Interviewer: The target is a UbiD family decarboxylase from Bdellovibrionota, possibly a single domain of it.

Target sequence: MKIKLKTCTEEELWKYVAVHLKEKGIDTILVGGAVVAIYTKGLYRSGDLDFVRASMFTEGLEEAMNEIGFMKFDARRYAHPECKHLLIEFPGGPPLGIGEDYLIKPQEVKIGKTIIKIFSPTDCVKDRLASYIYFKSMEGLNQAVLVAQEQDVNFASIKKWCEGENALWAFEDLVEKLKKN

Starting minibinder sequence: MLSEETQAKLDEFLEKAEEVRKEMGPEHDSVVEVLKEMFEAAIEKYEGDEEKLLKAAQKQHNRAVGYMKYF

This is the structural model for those sequences.
């Protein structure tokens, strides 16, 4: 798979990295702000790609990343000298609050023989609302609104999840902003 | 009103969450405040049922800590 690292989009880099890792036996799920960028067709742009590992055994992650020129520069992040606009990050833990009481069902995309994974639009909204609820991030709320405007999302599921987070007010804020737009 | 034992357990949840916050850095400053607010709401919601209160608080604590590590 060929890529122009200097100018690649979040989606192009996701597919490039995720396919390479999967072919090395490292199954990942794209999460976070890059998912917003993909589902909003670039209305939002992210500065990094966040990958959670889908399996417990991910030996050789750093070696696999080095094979495609991405070098680790701190505990969680990788950079490529030809890709100055996007970083690769592996968060310190899984999105437990989104998946602990719910089975995570990522969207699957087939690239040749390889299956790669990304948060569903509904889980992306939950992810962004978690940032709003726990980190008081207005950016998180605004990104959730953008995704819900551009994609079909399961509002009943999002509402139920917000209730389980003791944060029904966050769901009400989402709906209120959607009505104004 | 809460028993002294239950209040101590809630305080312990907040203390442990604060330890994680300090390890993760200043961008997580709000999470322990949010957790405390959720505890205050849960105290009202489960008035008279300290077993349900502590179960809810444990779940809220686990989620707050998990989100600090994820984000």
């Amino acid at each position: 798979m060929k890529i122009k690292l200097k100018t690649c989009t979040e989606e192009e880099l996701w597919k490039y990295v995720a396919v390479h890792l999967k072919e090395k036996g490292i199954d990942t799920i794209l999460v976070g702000g890059a998912v917003v960028a993909i589902y909003t067709k670039g209305l939002y742009r992210s500065g990094d790609l966040d990958f959670v590992r889908a399996s417990m055994f991910t030996e050789g992650l750093e070696e696999a990343m080095n094979e495609i020129g991405f070098m680790k520069f701190d505990a969680r992040r990788y950079a490529h000298p030809e890709c100055k606009h996007l970083l690769i990050e592996f968060p310190g833990g899984p999105p437990l609050g989104i998946g602990e009481d719910y089975l995570i069902k990522p969207q699957e995309v087939k690239i040749g023989k390889t299956i790669i994974k990304i948060f569903s639009p509904t889980d992306c909204v939950k992810d962004r609302l978690a940032s709003y609820i726990y980190f008081k991030s207005m950016e998180g709320l605004n990104q959730a609104v953008l995704v819900a405007q551009e994609q079909d999302v399961n509002f009943a599921s999002i509402k139920k999840w917000c209730e389980g987070e003791n944060a029904l007010w966050a769901f009400e804020d989402l709906v209120e902003k959607l009505k104004k737009n | 009103m809460l028993s002294e034992e239950t209040q101590a357990k809630l305080d312990e949840f907040l203390e442990k969450a604060e330890e994680v916050r300090k390890e993760m850095g200043p961008e997580h400053d709000s999470v322990v405040e949010v957790l405390k607010e959720m505890f205050e709401a849960a105290i009202e919601k489960y008035e008279g049922d300290e077993e349900k209160l502590l179960k809810a608080a444990q779940k809220q604590h686990n989620r707050a800590v998990g989100y600090m590590k994820y984000f």

Designer: Nothing here is measured: every structure and outcome comes from a model that predicts structures.

Interviewer: The starting binder is our reference. What does the swap H28F do to it?

Designer: It is predicted to bind more weakly. Either ring at this loop position rests against target F135, and binder Y67 adds contacts with target I98 and F135. These contacts don't explain the loss, and the reference stays.

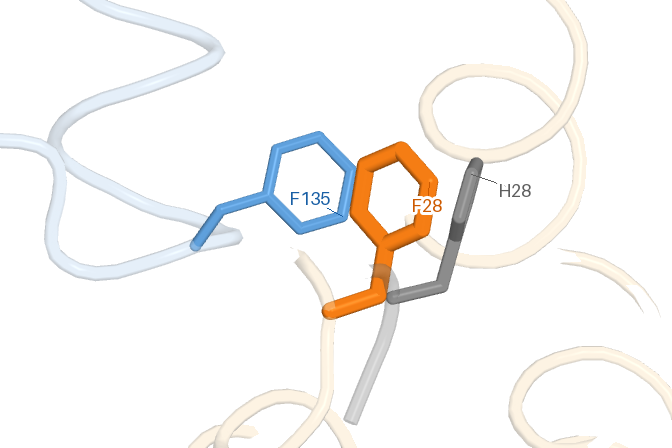
H28F beside target F135, with the old side chain gray, the new one orange and target residues blue. Throughout, dashed lines are the polar contacts of just the one model drawn; the description keeps to bonds found in a majority of the models.

Interviewer: What about R63S, in helix 3?

Designer: That is predicted to be very harmful. Arginine forms salt bridges with target D101 and E165 and hydrogen-bonds to the backbone of target G97. Serine manages only a hydrogen bond to E165, probably because this acidic patch calls for both reach and positive charge.

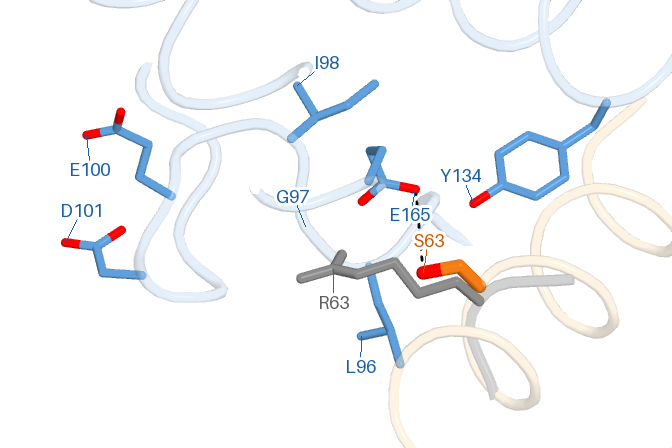
R63S with target G97, D101 and E165.

Interviewer: And H28F/S30M/F71V together?

Designer: Predicted binding is much weaker, with no reliable placement on the target. In the reference, binder S30 hydrogen-bonds to the backbone of target Y134, and the terminal F71 lies against target D127, A130, S131 and F135. Methionine lacks the hydroxyl and valine covers less surface, but the swaps can't be judged separately.

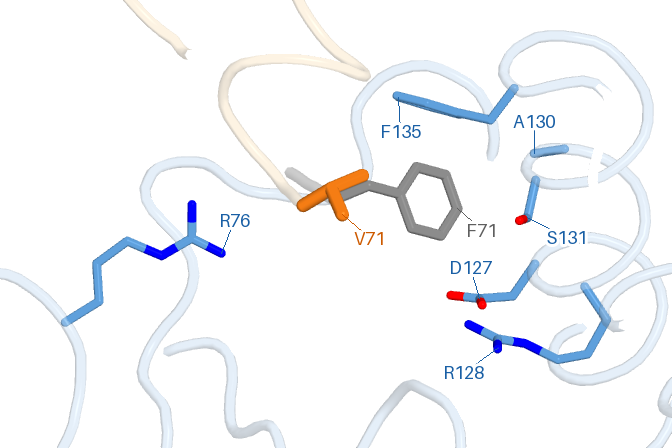
F71V with target D127, A130, S131 and F135.

Interviewer: How does Q60K fare?

Designer: It is predicted to be harmless, with no clear gain. Glutamine in helix 3 only grazes target N166, whereas lysine hydrogen-bonds to the backbone of target G164 and E165. Binder K69 meanwhile loses its backbone bond to target G92, which may offset that. The reference is unchanged.

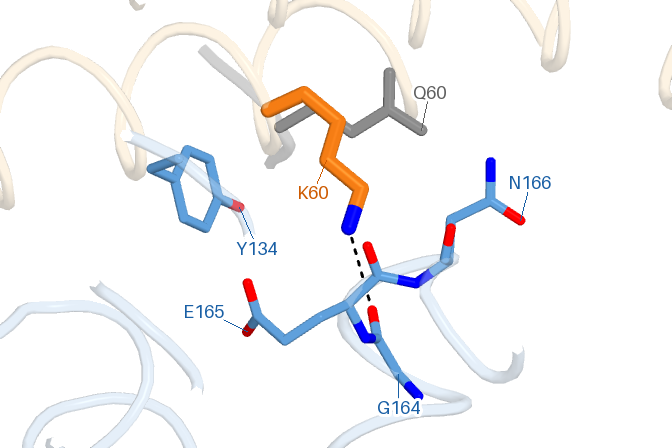
Q60K with target G164, E165 and N166.

Interviewer: What happens with K59R/Y67K/Y70F?

Designer: This candidate is predicted to bind far more weakly, and its position is uncertain. All three swaps are in helix 3. Arginine preserves the charge that pairs binder K59 with target D101. However, position 67 loses the ring lying on target A130 and Y134, and position 70 loses the hydroxyl suited to bonding with target D127. Either loss could matter.

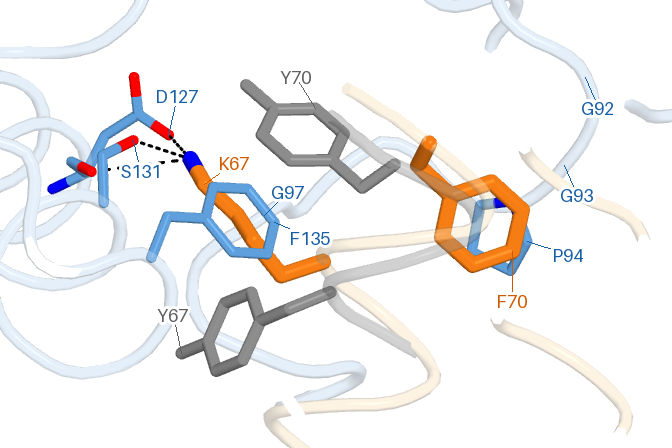
Y70F and Y67K with target G92, G97, D127 and F135.

Interviewer: Next is S30E/E37R/F71N.

Designer: The prediction is much weaker binding, with the binder shifted. In helix 2, S30 and E37 both contact target K136, and their replacements find no steady partner. Asparagine at 71 only brushes target L96 and R128. Reversing a charge beside a lysine and removing an aromatic ring are both plausible causes.

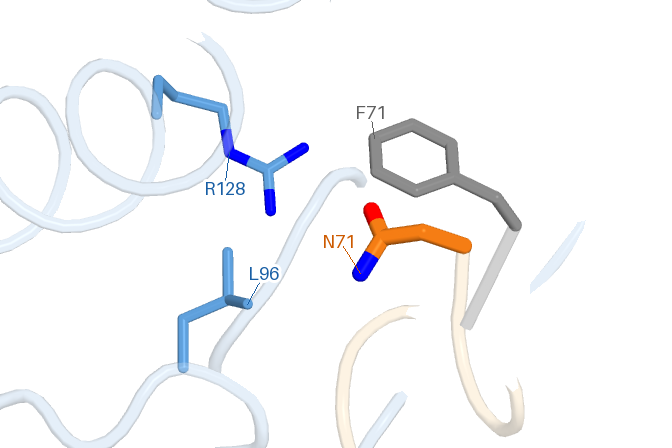
F71N with target L96 and R128.

Interviewer: What does A64D do?

Designer: It is predicted to be severely harmful, leaving no dependable binding arrangement. This helix 3 alanine sits against target Y134. Aspartate probably crowds that ring and buries a charge where a small nonpolar group fits.

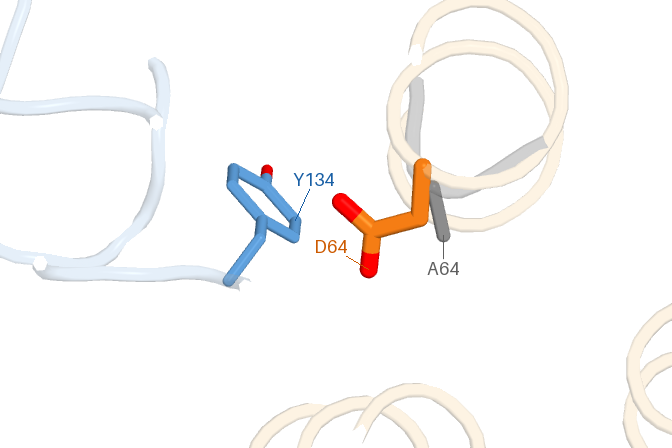
A64D beside target Y134.

Interviewer: And Y70D on its own?

Designer: The binder is predicted to bind more weakly. Tyrosine nestles among target V31, V52, P91 and P95 and hydrogen-bonds to target D127. With aspartate the binder shifts, gaining a salt bridge to target R128 but placing a negative charge near target D50 and D127. The new bridge apparently cannot replace the ring's fit.

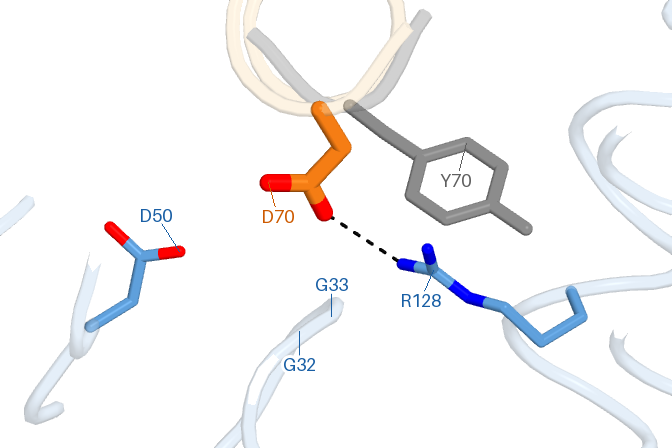
Y70D with target D50 and R128.

Interviewer: How about E5K/M38K/Q60L?

Designer: A large loss of binding is predicted, and no placement is convincing. Binder E5, in helix 1, has no steady target contact, and Q60 has very little. M38, in helix 2, lies on target Y134, so a charge there is a reasonable suspect, though it isn't tested alone.

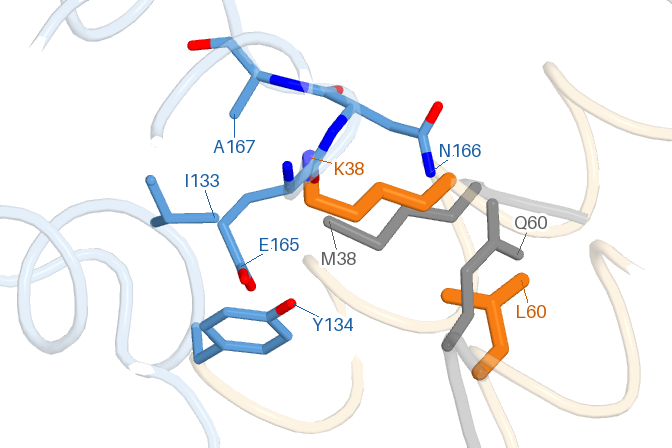
M38K and Q60L with target Y134, E165 and N166.

Interviewer: What comes of H28F/Q60K/K69H?

Designer: This candidate is predicted to bind more tightly and becomes the reference. Binder F28 rests on target F135, which binder Y67 now touches too. K60 forms a salt bridge and a backbone hydrogen bond with target E165. In helix 3, the backbone of H69 bonds to target R76, whereas K69 bonds to target G92. Neither H28F nor Q60K helps alone, so the gain may come from K69H or from the combination.

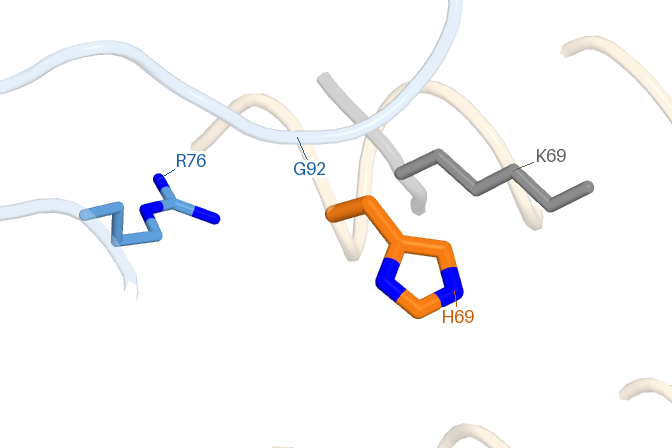
K69H with target R76 and G92.

Interviewer: From that reference, what does Y67D do?

Designer: It is predicted to bind much more weakly, with no trustworthy position on the target. The tyrosine covers target A130, Y134 and F135. A short, charged side chain seems poorly suited to that largely nonpolar surface.

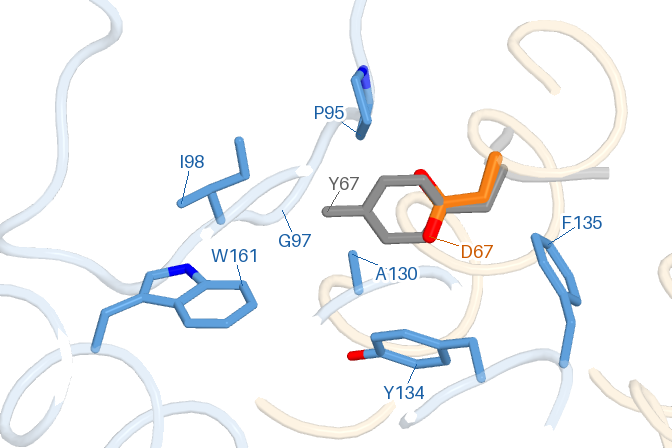
Y67D with target A130, Y134 and F135.

Interviewer: And E27R?

Designer: That swap is predicted to be helpful, and it joins the reference. Glutamate in this loop just skims target F135, and arginine has no steady target contact, so the contacts don't account for the gain.

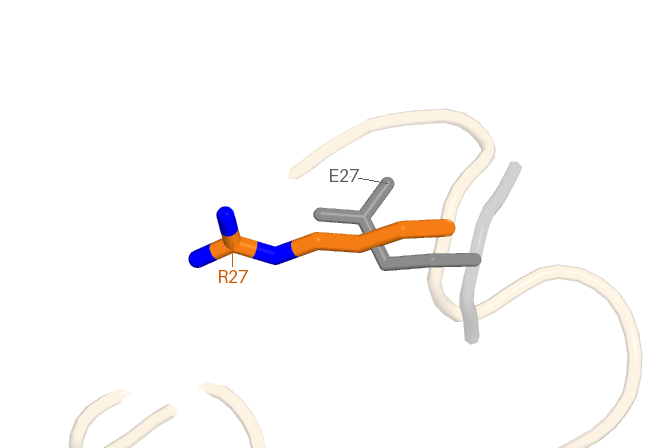
E27R, with no target residue close enough to be drawn.

Interviewer: What about Y70Q?

Designer: Predicted binding becomes far weaker. Glutamine makes only glancing contact with target R76, P91 and G97. The tyrosine's packing and its hydrogen bond to target D127 disappear, as does a backbone bond that binder H69 makes to target G92 in this reference. A polar group without the ring appears insufficient.

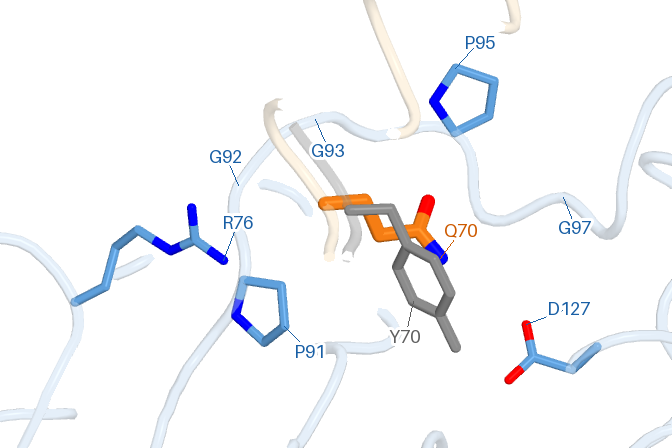
Y70Q with target R76, P91, G97 and D127.

Interviewer: How does N62V/H69Y/Y70W compare?

Designer: It is predicted to bind more weakly. Position 62, in helix 3, has no steady target contact either way, and Y69 keeps the backbone bonds to target R76 and G92. Tryptophan still bonds to target D127 and touches target V31, V52, P94, P95 and F119, but loses P91 and its own backbone bond to R76. The larger ring may fit less well, though the other swaps could contribute.

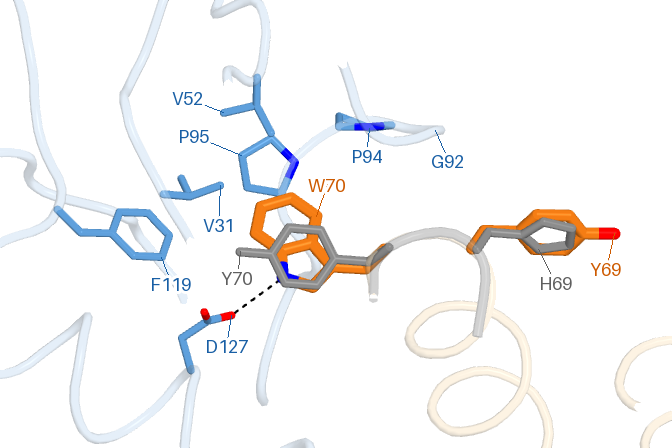
Y70W and H69Y with target V31, G92, P95, F119 and D127.

Interviewer: And F28L/E37Q/Y67K?

Designer: Together they are predicted to be very harmful. Leucine still touches target F135, but glutamine gives up the salt bridge to target K136. Lysine at 67 pairs with target D127, while leaving Y134 and approaching the positive R128. Binder E33, K60 and R63 each lose a salt bridge too, so the damage is spread out and can't be assigned to one swap.

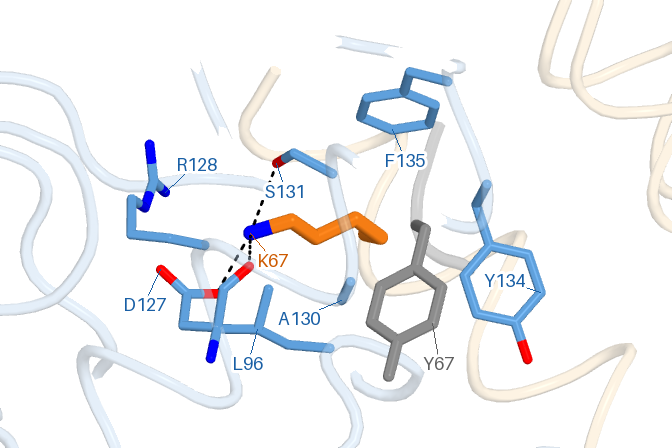
Y67K with target D127, R128, Y134 and F135.

Interviewer: What does K59A change?

Designer: It is predicted to be harmless, with binding about the same. In this reference the lysine only grazes target E100, so alanine probably has little to lose. Binder R63 drops its bridge to E100 and binder R27 comes near target R76, without an evident cost. The reference keeps K59.

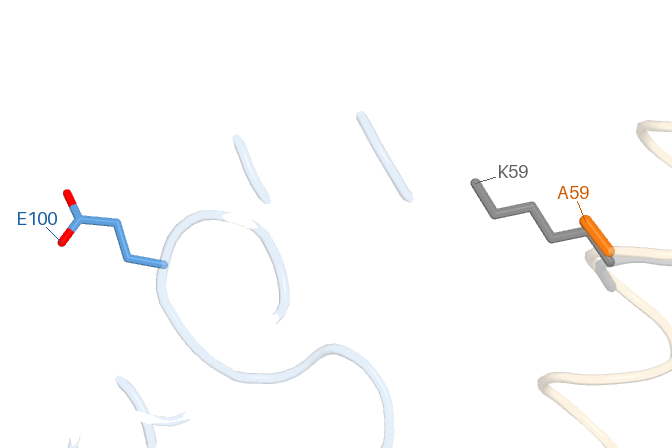
K59A beside target E100.

Interviewer: What about M24A/R63L/Y70A?

Designer: This candidate is predicted to bind far more weakly, and it sits differently on the target. Binder M24, in helix 1, has just a light contact with target R76 to lose. Leucine at 63 lies against target G97, A130, Y134 and F135 but cannot replace the bridges to target E100 and E165. Alanine at 70 gives up the ring's contacts. Single swaps at 63 and 70 are also harmful, so both probably contribute.

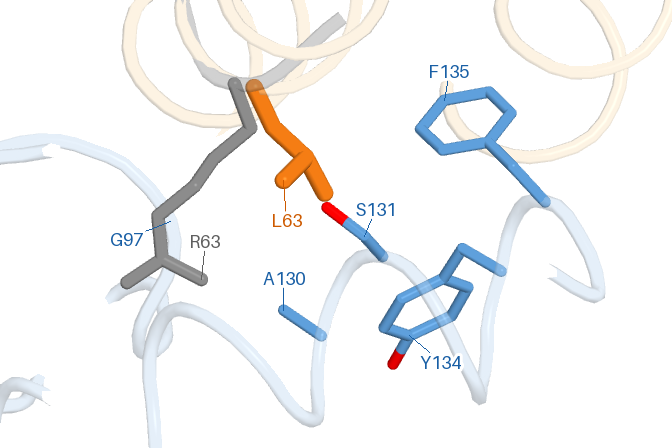
R63L with target G97, A130, Y134 and F135.

Interviewer: And V34K, in helix 2?

Designer: It is predicted to be harmful. Valine touches target Y134 and K136. Lysine stays on Y134 and adds hydrogen bonds to the backbone of target E165 and N166, but binder E33 and E37 both lose their bridges to K136. A new positive charge may disturb that pairing. The reference stays.

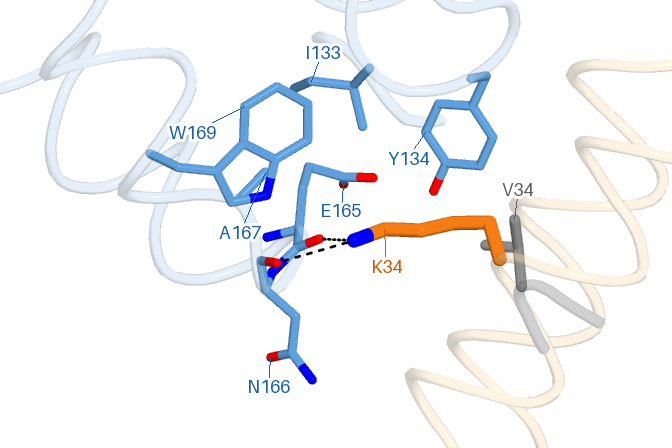
V34K with target Y134, E165 and N166.

Interviewer: Which design comes out best overall?

Designer: The one carrying E27R/H28F/Q60K/K69H. It is predicted to bind much more tightly than the start, and its interface is modelled with confidence.

Final sequence: MLSEETQAKLDEFLEKAEEVRKEMGPRFDSVVEVLKEMFEAAIEKYEGDEEKLLKAAQKKHNRAVGYMHYF

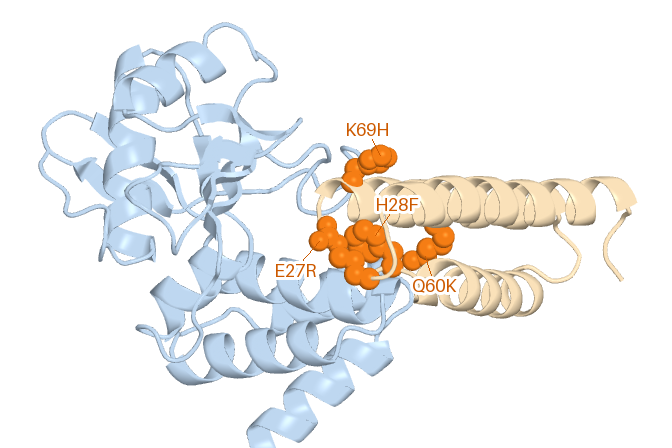
The final complex, with the target pale blue, the binder pale orange and the side chains that differ from the start as orange spheres.

Interviewer: So what does this target want from a binder?

Designer: The predictions favor a nonpolar cover over target Y134 and F135. Binder F28, V31, V34, M38, A64, Y67, M68 and F71 supply it, with the clearest support for a small residue at 64, an aromatic at 67 and an uncharged one at 34. At binder position 70 they favor tyrosine, which fits among target V31, P91 and P95 while hydrogen-bonding to D127.

Around that core, they favor matched charges. Binder R63 reaches the acidic patch at target E100 and E165, with K60 alongside, and binder E33 and E37 pair with target K136, although those two are never changed alone. Binder K59 appears dispensable. R27 is favored for reasons the contacts don't reveal, and F28, K60 and H69 are supported as a set.

The things to avoid, by these predictions, are charges in the nonpolar core, a short neutral residue at 63 and the loss of the ring at 70. A new salt bridge or hydrogen bond is not expected to pay when it displaces the packing and charge pairs already there.